Worked Problems in Binder Design: A Two-Helix Protein Against the FHA Domain of FhaA

The target is FHA domain-containing protein FhaA from Planctomycetaceae, and the chain shown may be one domain of it. FHA domains are best known for recognizing phosphorylated threonine in partner proteins.

Target sequence: MYKLIVKNGPDEGRQYKLEAGQLYDVGRGSNTTIRVRDSYISRVHARINVEEDEAMIHDWGSSSGLFVNDEQIDEAELKDGDVIRMGNTEITVAC

The binder is a minibinder of 63 residues, with two helices that face the target.

Starting design: MSAAERSAEERRVRRALYRTLKAALRAMKRALGGPDEDADYRLNRALFEVFRDRLREWRRRRQ

A model of the two together, with the target as the first chain:
């Protein structure tokens, strides 16, 4: 099971349990599954595709980029301890 | 093929399908425009759900 923990910003301390077989849109937009309040994040910034044996994050057309462990990525598998950064917001992965 | 090799192949196939969907939706969004928070989100989720269901059926047939 994967969990996201928001480390800073207005949503600091929020946690999201990620269910296998689910899609999570991440962004500033009000209709995203995981809404992050950060003016430097795109309306739909990233997408997380979750399965029992992996979770993949994708840059979904962001303006400011998607970073995992300080590396800008287009897609990456999420691993325990990874730090996702979008705009000024950092989110840690626990699994 | 071992169980581990089957799992790795399934992950490769799943990742390839996600990349294909991503590229197609990016192309559609660029070409069609429209409001990001309504139409693009609905289409994006609908297509993912269809592909997710197909992936699940594929996995069931292999088990």
């Amino acid at each position: 099971m994967y969990k996201l923990i928001v480390k800073n910003g207005p949503d600091e301390g929020r946690q999201y349990k990620l269910e296998a077989g689910q899609l999570y849109d991440v962004g500033r937009g009000s209709n995203t599954t995981i809404r992050v309040r950060d003016s430097y994040i795109s309306r739909v910034h990233a997408r997380i595709n979750v399965e029992e044996d992996e979770a993949m994050i994708h840059d979904w057309g962001s303006s400011s980029g998607l970073f995992v462990n300080d590396e800008q990525i287009d897609e990456a598998e999420l691993k325990d301890g990874d730090v996702i950064r979008m705009g000024n917001t950092e989110i840690t992965v626990a699994c | 093929m071992s169980a581990a090799e089957r799992s790795a192949e399934e992950r490769r196939v799943r990742r390839a399908l996600y990349r294909t969907l991503k590229a197609a939706l990016r192309a559609m969004k660029r070409a069609l425009g429209g409001p990001d928070e309504d139409a693009d989100y609905r289409l994006n989720r609908a297509l993912f759900e269809v592909f997710r269901d197909r992936l699940r059926e594929w996995r069931r047939r292999r088990q």

The site on the target is a patch of strands and loops with distinct regions. One is acidic: Glu51, Asp53, Glu54, Asp74, Glu75 and Glu77. Another is a loop region with Ser30, Asn31, Arg43 and Val44. Between them lie Leu23, Arg47, Asn49, His58 and Trp60. In the starting design, helix 1 of the binder brings several arginines and Lys22 to the acidic region, while helix 2 covers the loops and Leu23.

Structures and binding labels alike come from computation, not experiment, so whether any of these designs really binds is unknown. Each candidate is compared with the reference, the best design so far.

1. Problem: The first candidate carries Y18M + G34D + D40E + Y41Q. Position 18 is in helix 1, 34 in the loop between the helices, and 40 and 41 in helix 2. How does the set compare with the starting design?
Solution: It is predicted to be advantageous, and it becomes the reference. Tyr18 packs against the target's Asn49; Met18 instead reaches the target's Leu23, His58 and Trp60. Glu40 forms a salt bridge with the target's Arg43, where Asp40 has no steady contact. Gln41 keeps contact with the target's Asn31 and adds a hydrogen bond, but gives up Val44. Residue 34 touches nothing on the target before or after. A likely benefit is the new pairing of opposite charges at Arg43, though the whole pose shifts and no single mutation can take the credit.

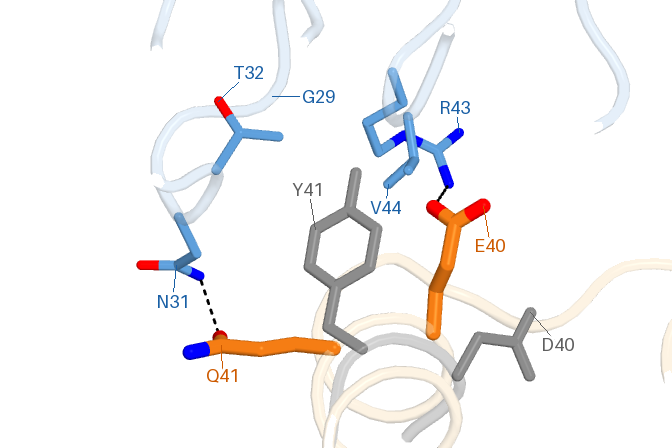
Y41Q and D40E near target residues Asn31, Arg43 and Val44, with the old side chains gray, the new ones orange and the target's residues blue. Dashes in these pictures mark polar contacts in a single prediction; the discussion ignores those that don't recur across predictions.

2. Problem: Now take E37T + L55Y, both in helix 2. Glu37 sits by the target's loops, and Leu55 lies near the target's Glu51. What do they do?
Solution: The predicted effect is negative, and the reference stays. Glu37 hydrogen-bonds to the target's Ser30 and packs against Arg43; Thr37 only grazes Arg43. Tyr55 loses the slight contact that Leu55 has. Elsewhere, binder Glu40 loses its salt bridge to Arg43, while binder Arg45 gains one to the target's Asp25. Threonine is shorter than glutamate and uncharged, which probably suits a neighbor like Arg43 less well.

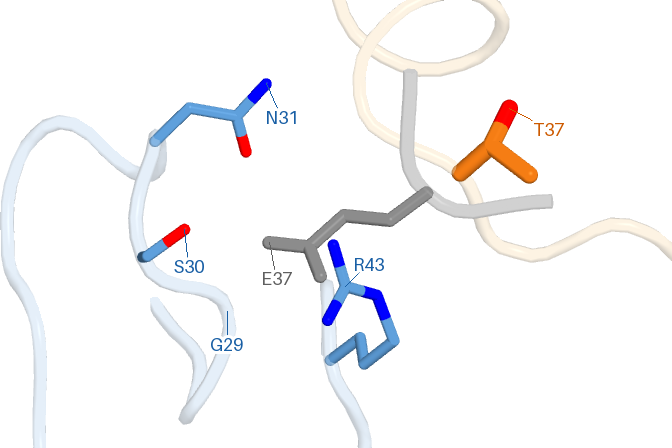
E37T beside target residues Ser30 and Arg43.

3. Problem: The next candidate has R19P + K22I in helix 1 and L47F + R59E in helix 2. Can these positions take such changes?
Solution: The set is computed to be strongly unfavorable, so the reference stands. In the reference, Arg19, Lys22 and Arg59 form salt bridges with the target's Glu75, Asp74 and Glu51, and Lys22 also packs on Trp60. Leu47 makes only slight contact. The model finds no reliable placement for the candidate, so its new contacts cannot be read. The probable problem is charge: three positive residues facing acidic ones are lost, and one of them becomes negative.

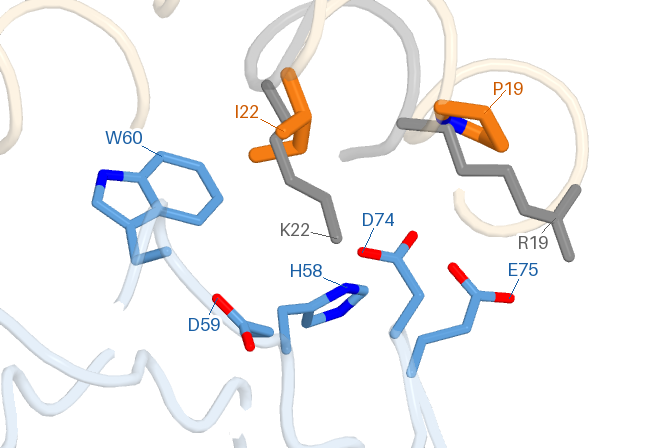
K22I and R19P near target residues Trp60, Asp74 and Glu75, with the variant laid onto the earlier design's pose.

4. Problem: Consider R19K + L25I + R26H in helix 1, with F48L in helix 2. Each replacement keeps something of the original's character. Is that enough?
Solution: Predicted binding is far weaker, and the reference is unchanged. There, Arg19 pairs with the target's Glu75, Leu25 packs on Trp60, Arg26 pairs with Asp74 and Phe48 packs on Leu23. No trustworthy pose emerges for the candidate. Histidine is usually uncharged near neutral pH, so R26H may weaken the attraction to Asp74, but the four mutations cannot be separated.

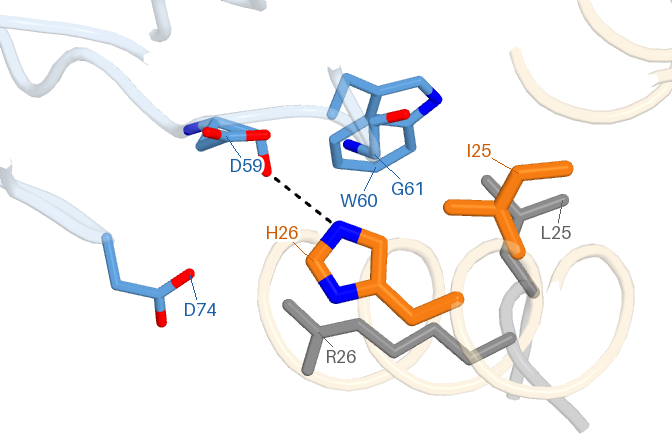
R26H and L25I near target residues Trp60 and Asp74.

5. Problem: K22R + Q41Y pairs a charge-preserving change in helix 1 with the return of the starting design's tyrosine in helix 2. What follows?
Solution: The modelled interface deteriorates greatly, so neither mutation is kept. In the reference, Lys22 forms a salt bridge with the target's Asp74, hydrogen-bonds to the backbone of Asp59 and Asp74, and packs on Trp60; Gln41 hydrogen-bonds to Asn31. The candidate's pose is too uncertain to show what replaces these, and the contacts do not say which change matters more.

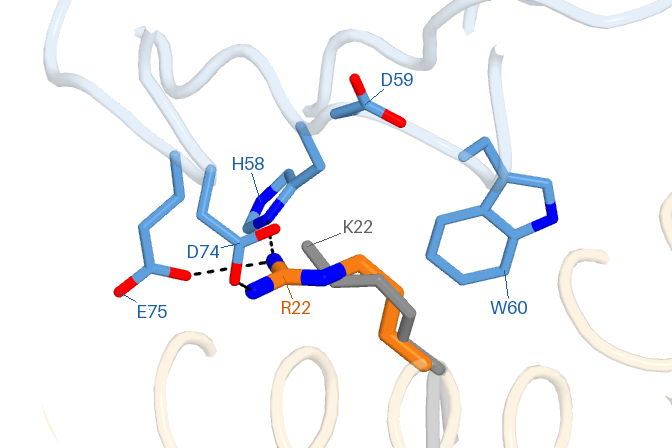
K22R near target residues Asp59, Trp60 and Asp74.

6. Problem: L25N + F48A puts a polar residue in helix 1, at the target's Trp60, and a small one in helix 2, at the target's Leu23. What is the effect?
Solution: The pair is predicted to be highly advantageous and is carried into the reference. Asn25 still packs on Trp60, as Leu25 does. Ala48 keeps only a light touch on Leu23 and Arg47, while binder Phe51 now packs on Leu23. Perhaps the smaller alanine leaves room for Phe51, but these modest contact changes do not fully explain so large a gain.

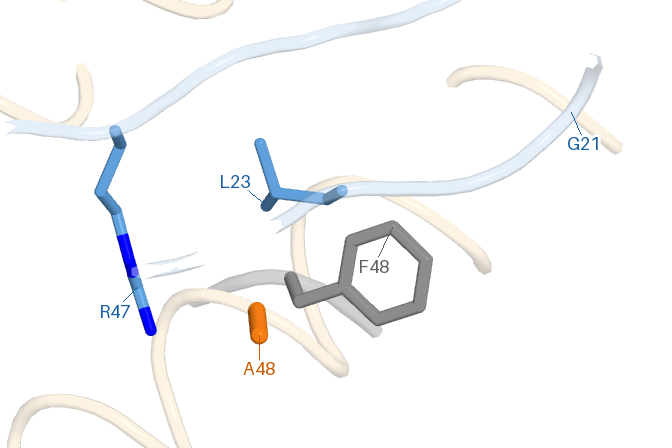
F48A near target residues Leu23 and Arg47.

7. Problem: This candidate combines R14V + K22R in helix 1 with E37F + L47F in helix 2. How does it fare?
Solution: It is computed to be very unfavorable, and the reference holds. Arg14 there forms salt bridges with the target's Asp53 and Glu54, Lys22 pairs with Asp74, and Glu37 packs on Arg43. Leu47 is only marginally in contact. The candidate has no dependable pose. Valine cannot supply the positive charge that Arg14 offers the acidic residues, a plausible part of the loss.

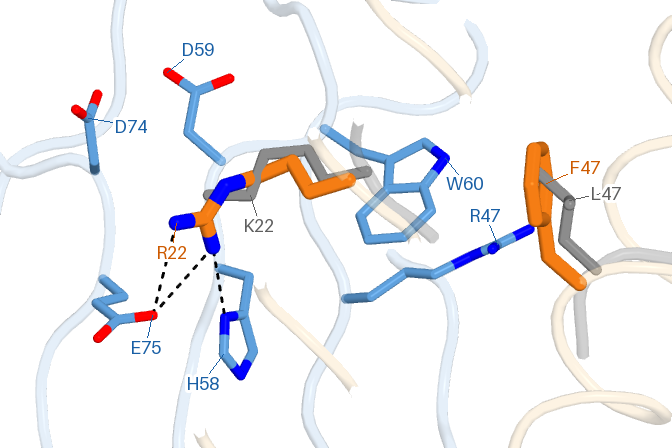
K22R and L47F near target residues Arg47, Trp60 and Asp74.

8. Problem: D36G changes the loop between the binder's helices, and R52F changes helix 2 near the target's Gly21, Gln22 and Leu23. Do they help together?
Solution: Predicted binding is stronger, and both mutations join the reference. Arg52 has no steady contact, whereas Phe52 packs on Gly21, Gln22 and Leu23. Residue 36 stays at the edge of Arg43 either way. Binder Asp34 and Arg15 gain salt bridges to the target's Arg43 and Glu77, while Phe51 leaves Leu23. The nonpolar ring of Phe52 probably suits Leu23, though D36G may contribute too.

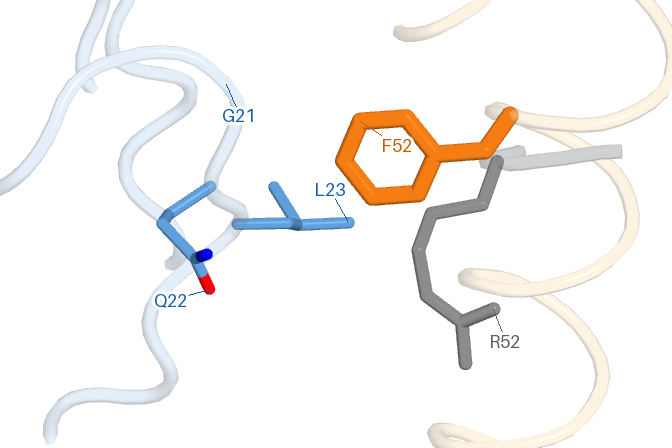
R52F near target residues Gly21, Gln22 and Leu23.

9. Problem: K22R + K29L changes two lysines of helix 1. Lys22 is in the interface; Lys29 touches nothing on the target. What happens?
Solution: The predicted effect is strongly negative, and the reference remains. Lys22 there bonds to the target's His58 and Asp74 and packs on Trp60. The candidate settles into no convincing pose. Arginine keeps the charge but is bulkier than lysine, which may fit poorly here; K29L could equally be responsible.

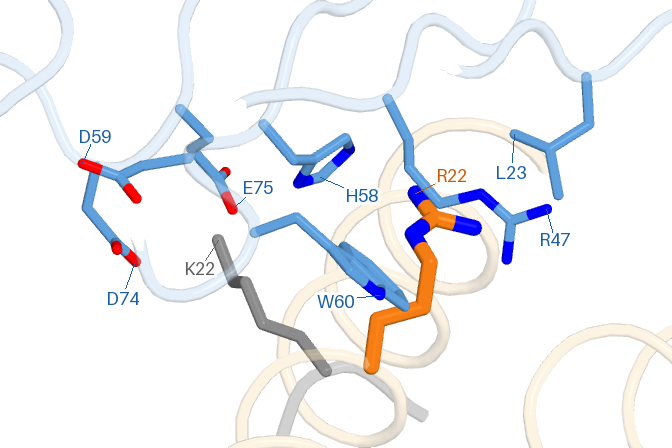
K22R near target residues His58, Trp60 and Asp74, with the variant laid onto the earlier design's pose.

10. Problem: A3P + K29L alters two helix 1 positions that do not contact the target. Are they therefore harmless?
Solution: Together they are predicted to be severely damaging, so the reference stays. Neither new residue meets the target. Farther away, binder Arg15 loses its salt bridge to the target's Glu77 and Glu40 its packing on Val44, while Lys22 gains a hydrogen bond to the backbone of Asp59. These shifts do not clearly account for so large a drop.

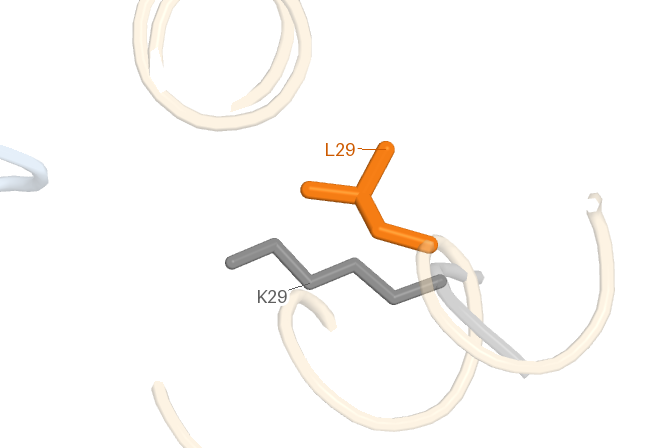
K29L, with the old binder laid onto the new pose and no target residue close enough to be drawn.

11. Problem: A48Y + F51L swaps a small residue for an aromatic one and an aromatic one for a smaller one, both in helix 2. Is the exchange even?
Solution: The modelled interface deteriorates sharply, and the swap is dropped. Tyr48 does gain contacts, packing on the target's Leu23 and hydrogen-bonding to Asn49. Leu51, however, loses the packing on Asn49 that Phe51 provides. The pose shifts, and binder Glu37 loses its contacts with Ser30 and Arg43. Tyrosine's bulk may push the helix out of place, but F51L changes at the same time.

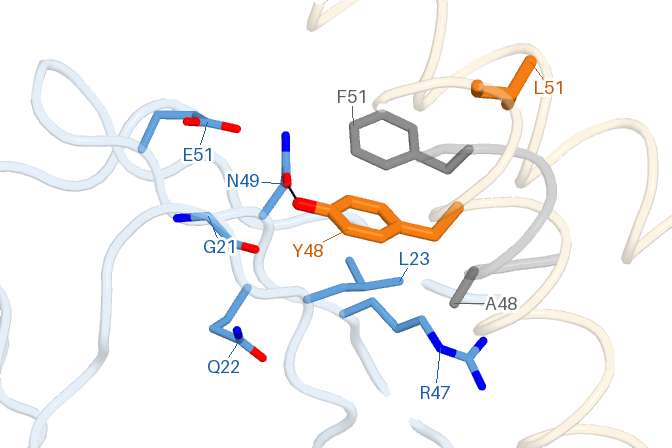
A48Y and F51L near target residues Leu23 and Asn49.

12. Problem: R11L in helix 1 faces the target's Asp53 and Glu54, and A48L in helix 2 lies by Leu23 and Arg47. What does the extra nonpolar bulk do?
Solution: Predicted binding is much weaker, leaving the reference as it was. Arg11 there packs on Asp53 and Glu54 and forms a salt bridge with Asp53, while Ala48 touches its neighbors lightly. The candidate's contacts cannot be read with confidence. Leucine has no charge to offer Asp53, a likely contributor.

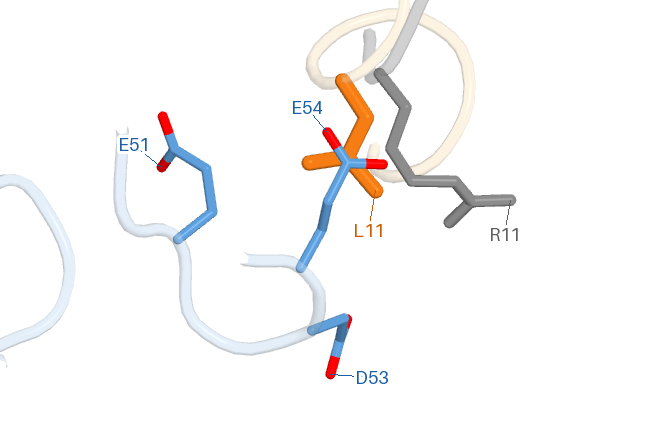
R11L near target residues Asp53 and Glu54.

13. Problem: R19H + L21F in helix 1 meets E40L + R59K in helix 2. Can the interface absorb all four?
Solution: The combination is computed to be highly unfavorable and is not adopted. In the reference, Arg19 pairs with the target's Glu75, and Glu40 forms a salt bridge with Arg43 and packs on Val44; Leu21 and Arg59 are marginal. No firm pose appears for the candidate. E40L removes the charge that answers Arg43, which may be part of the trouble.

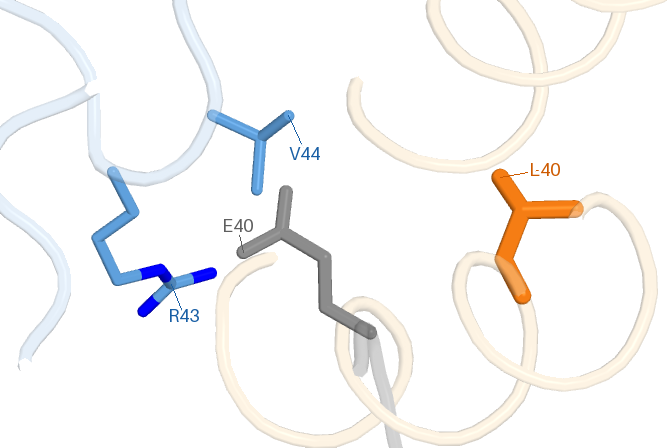
E40L near target residues Arg43 and Val44, with the variant laid onto the earlier design's pose.

14. Problem: R11I removes a charge in helix 1, and F52Y adds a hydroxyl to an aromatic ring in helix 2. Which way does the balance fall?
Solution: The predicted effect is negative, and the reference is retained. Tyr52 keeps the packing on the target's Gly21, Gln22 and Leu23 and gains hydrogen bonds to their backbone. Ile11 still packs on Asp53 and Glu54 but has no salt bridge; binder Ser7 picks up a hydrogen bond to Asp53. The lost charge pair probably outweighs the gains, though the mutations are not tested apart.

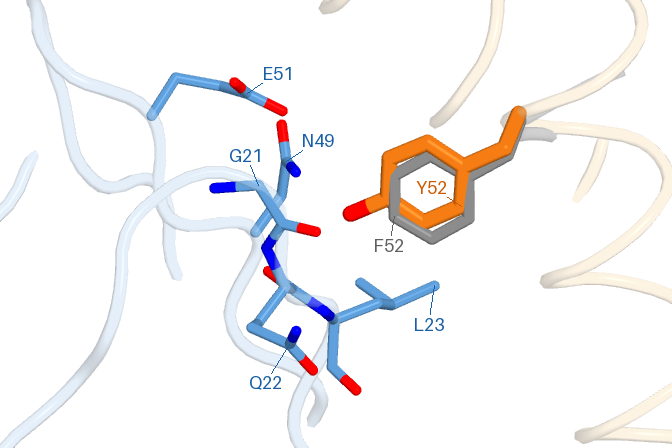
F52Y near target residues Gly21, Gln22 and Leu23.

15. Problem: N25D lies in helix 1, G36N in the loop, and E37L + N44W in helix 2. What does this spread of changes do?
Solution: It is predicted to be severely damaging, so none is kept. Asp25 barely meets the target's Trp60, and Asn36 has no steady contact. Leu37 still packs on Arg43 but loses the hydrogen bonds to Ser30. Trp44 loses those to Arg47 and Trp60. Binder Asp34 also loses its salt bridge to Arg43. Leucine's lack of polar groups plausibly explains the loss at Ser30, one part of a broad decline.

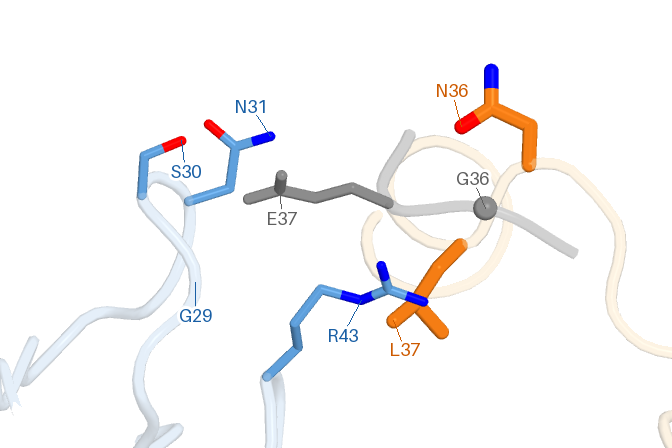
E37L and G36N near target residues Ser30 and Arg43.

16. Problem: R11Y + R15E + L21R sits in helix 1 and A48K in helix 2, so charge is rearranged across the interface. With what result?
Solution: Predicted binding is far weaker, and the reference persists. Arg11 and Arg15 there form salt bridges with the target's Asp53, Glu54 and Glu77, while Leu21 and Ala48 make only light contact. The candidate yields no reliable pose. R15E sets negative charge against negative charge, a probable source of repulsion.

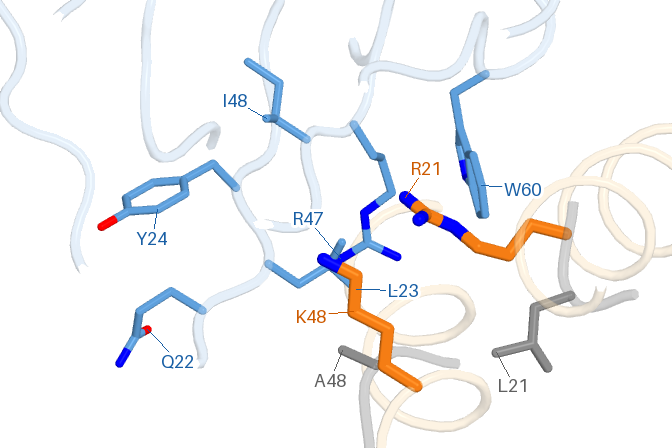
A48K and L21R near target residues Leu23, Arg47 and Trp60, with the variant laid onto the earlier design's pose.

17. Problem: D34S changes the loop, and E37K + Q41R + L55F changes helix 2. How does the loop region of the target respond?
Solution: The modelled interface deteriorates greatly, and the reference is unchanged. Asp34 there forms a salt bridge with the target's Arg43, Glu37 bonds to Ser30 and packs on Arg43, and Gln41 bonds to Asn31. The candidate's own contacts stay unresolved. E37K places positive charge beside Arg43, where repulsion is likely.

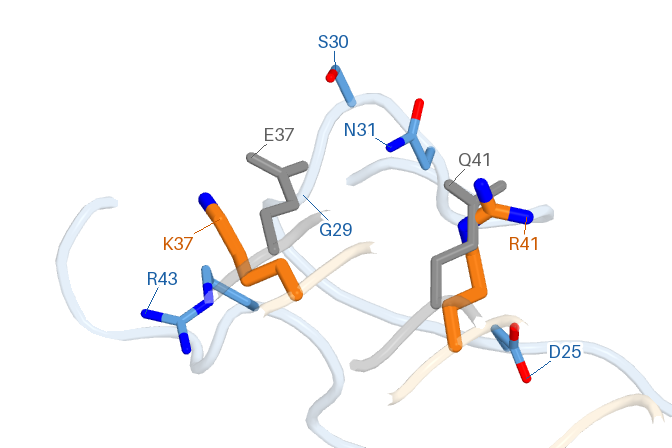
E37K and Q41R near target residues Asn31, Ser30 and Arg43.

The overall best is the candidate from problem 8, which carries Y18M, L25N, G34D, D36G, D40E, Y41Q, F48A and R52F. Its predicted binding is far stronger than that of the starting design.

Final design: MSAAERSAEERRVRRALMRTLKAANRAMKRALGDPGEDAEQRLNRALAEVFFDRLREWRRRRQ

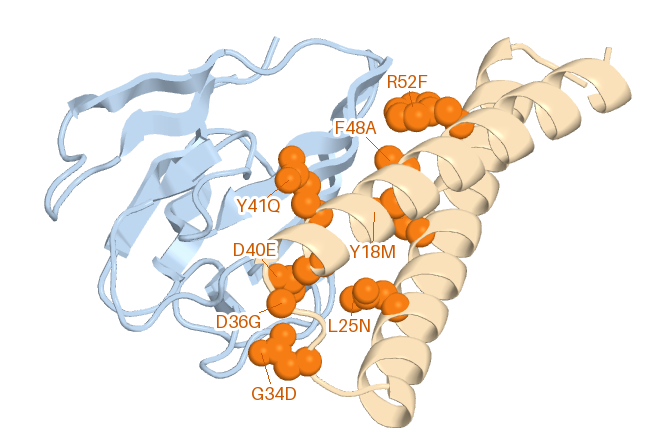
The whole final complex, with the target pale blue, the binder pale orange and the side chains that differ from the start shown as orange spheres.

What does this target want from a binder? Against its acidic region, the predictions favor positive side chains in helix 1: Arg11, Arg14, Arg15, Arg19, Lys22 and Arg26. Every candidate that changes one of them is predicted to be weaker, though always with other mutations present. Charge alone may not suffice, since the candidates with K22R or R19K also fall.

Around the target's Arg43, the predictions favor acidic side chains: Asp34, Glu37 and Glu40. Replacing Glu37 with threonine, phenylalanine, leucine or lysine coincides with a loss each time. Gln41 suits Asn31 nearby, and the candidates that put tyrosine or arginine there fare worse.

In the center, Met18 covers the target's Leu23, His58 and Trp60, Asn25 packs on Trp60, and Asn44 hydrogen-bonds to Arg47 and Trp60. Along helix 2, aromatic residues are favored at 51, against Asn49, and at 52, against Gly21, Gln22 and Leu23. Position 48 appears to prefer small alanine: candidates with leucine, tyrosine or lysine there are all predicted to be much weaker.

What to avoid, then, is removing or reversing charge opposite the acidic region or Arg43, and adding bulk at position 48. Positions away from the target also call for care, since A3P + K29L is costly without touching it. Because the mutations came in groups, these remain leanings of the predictions, best tested one change at a time.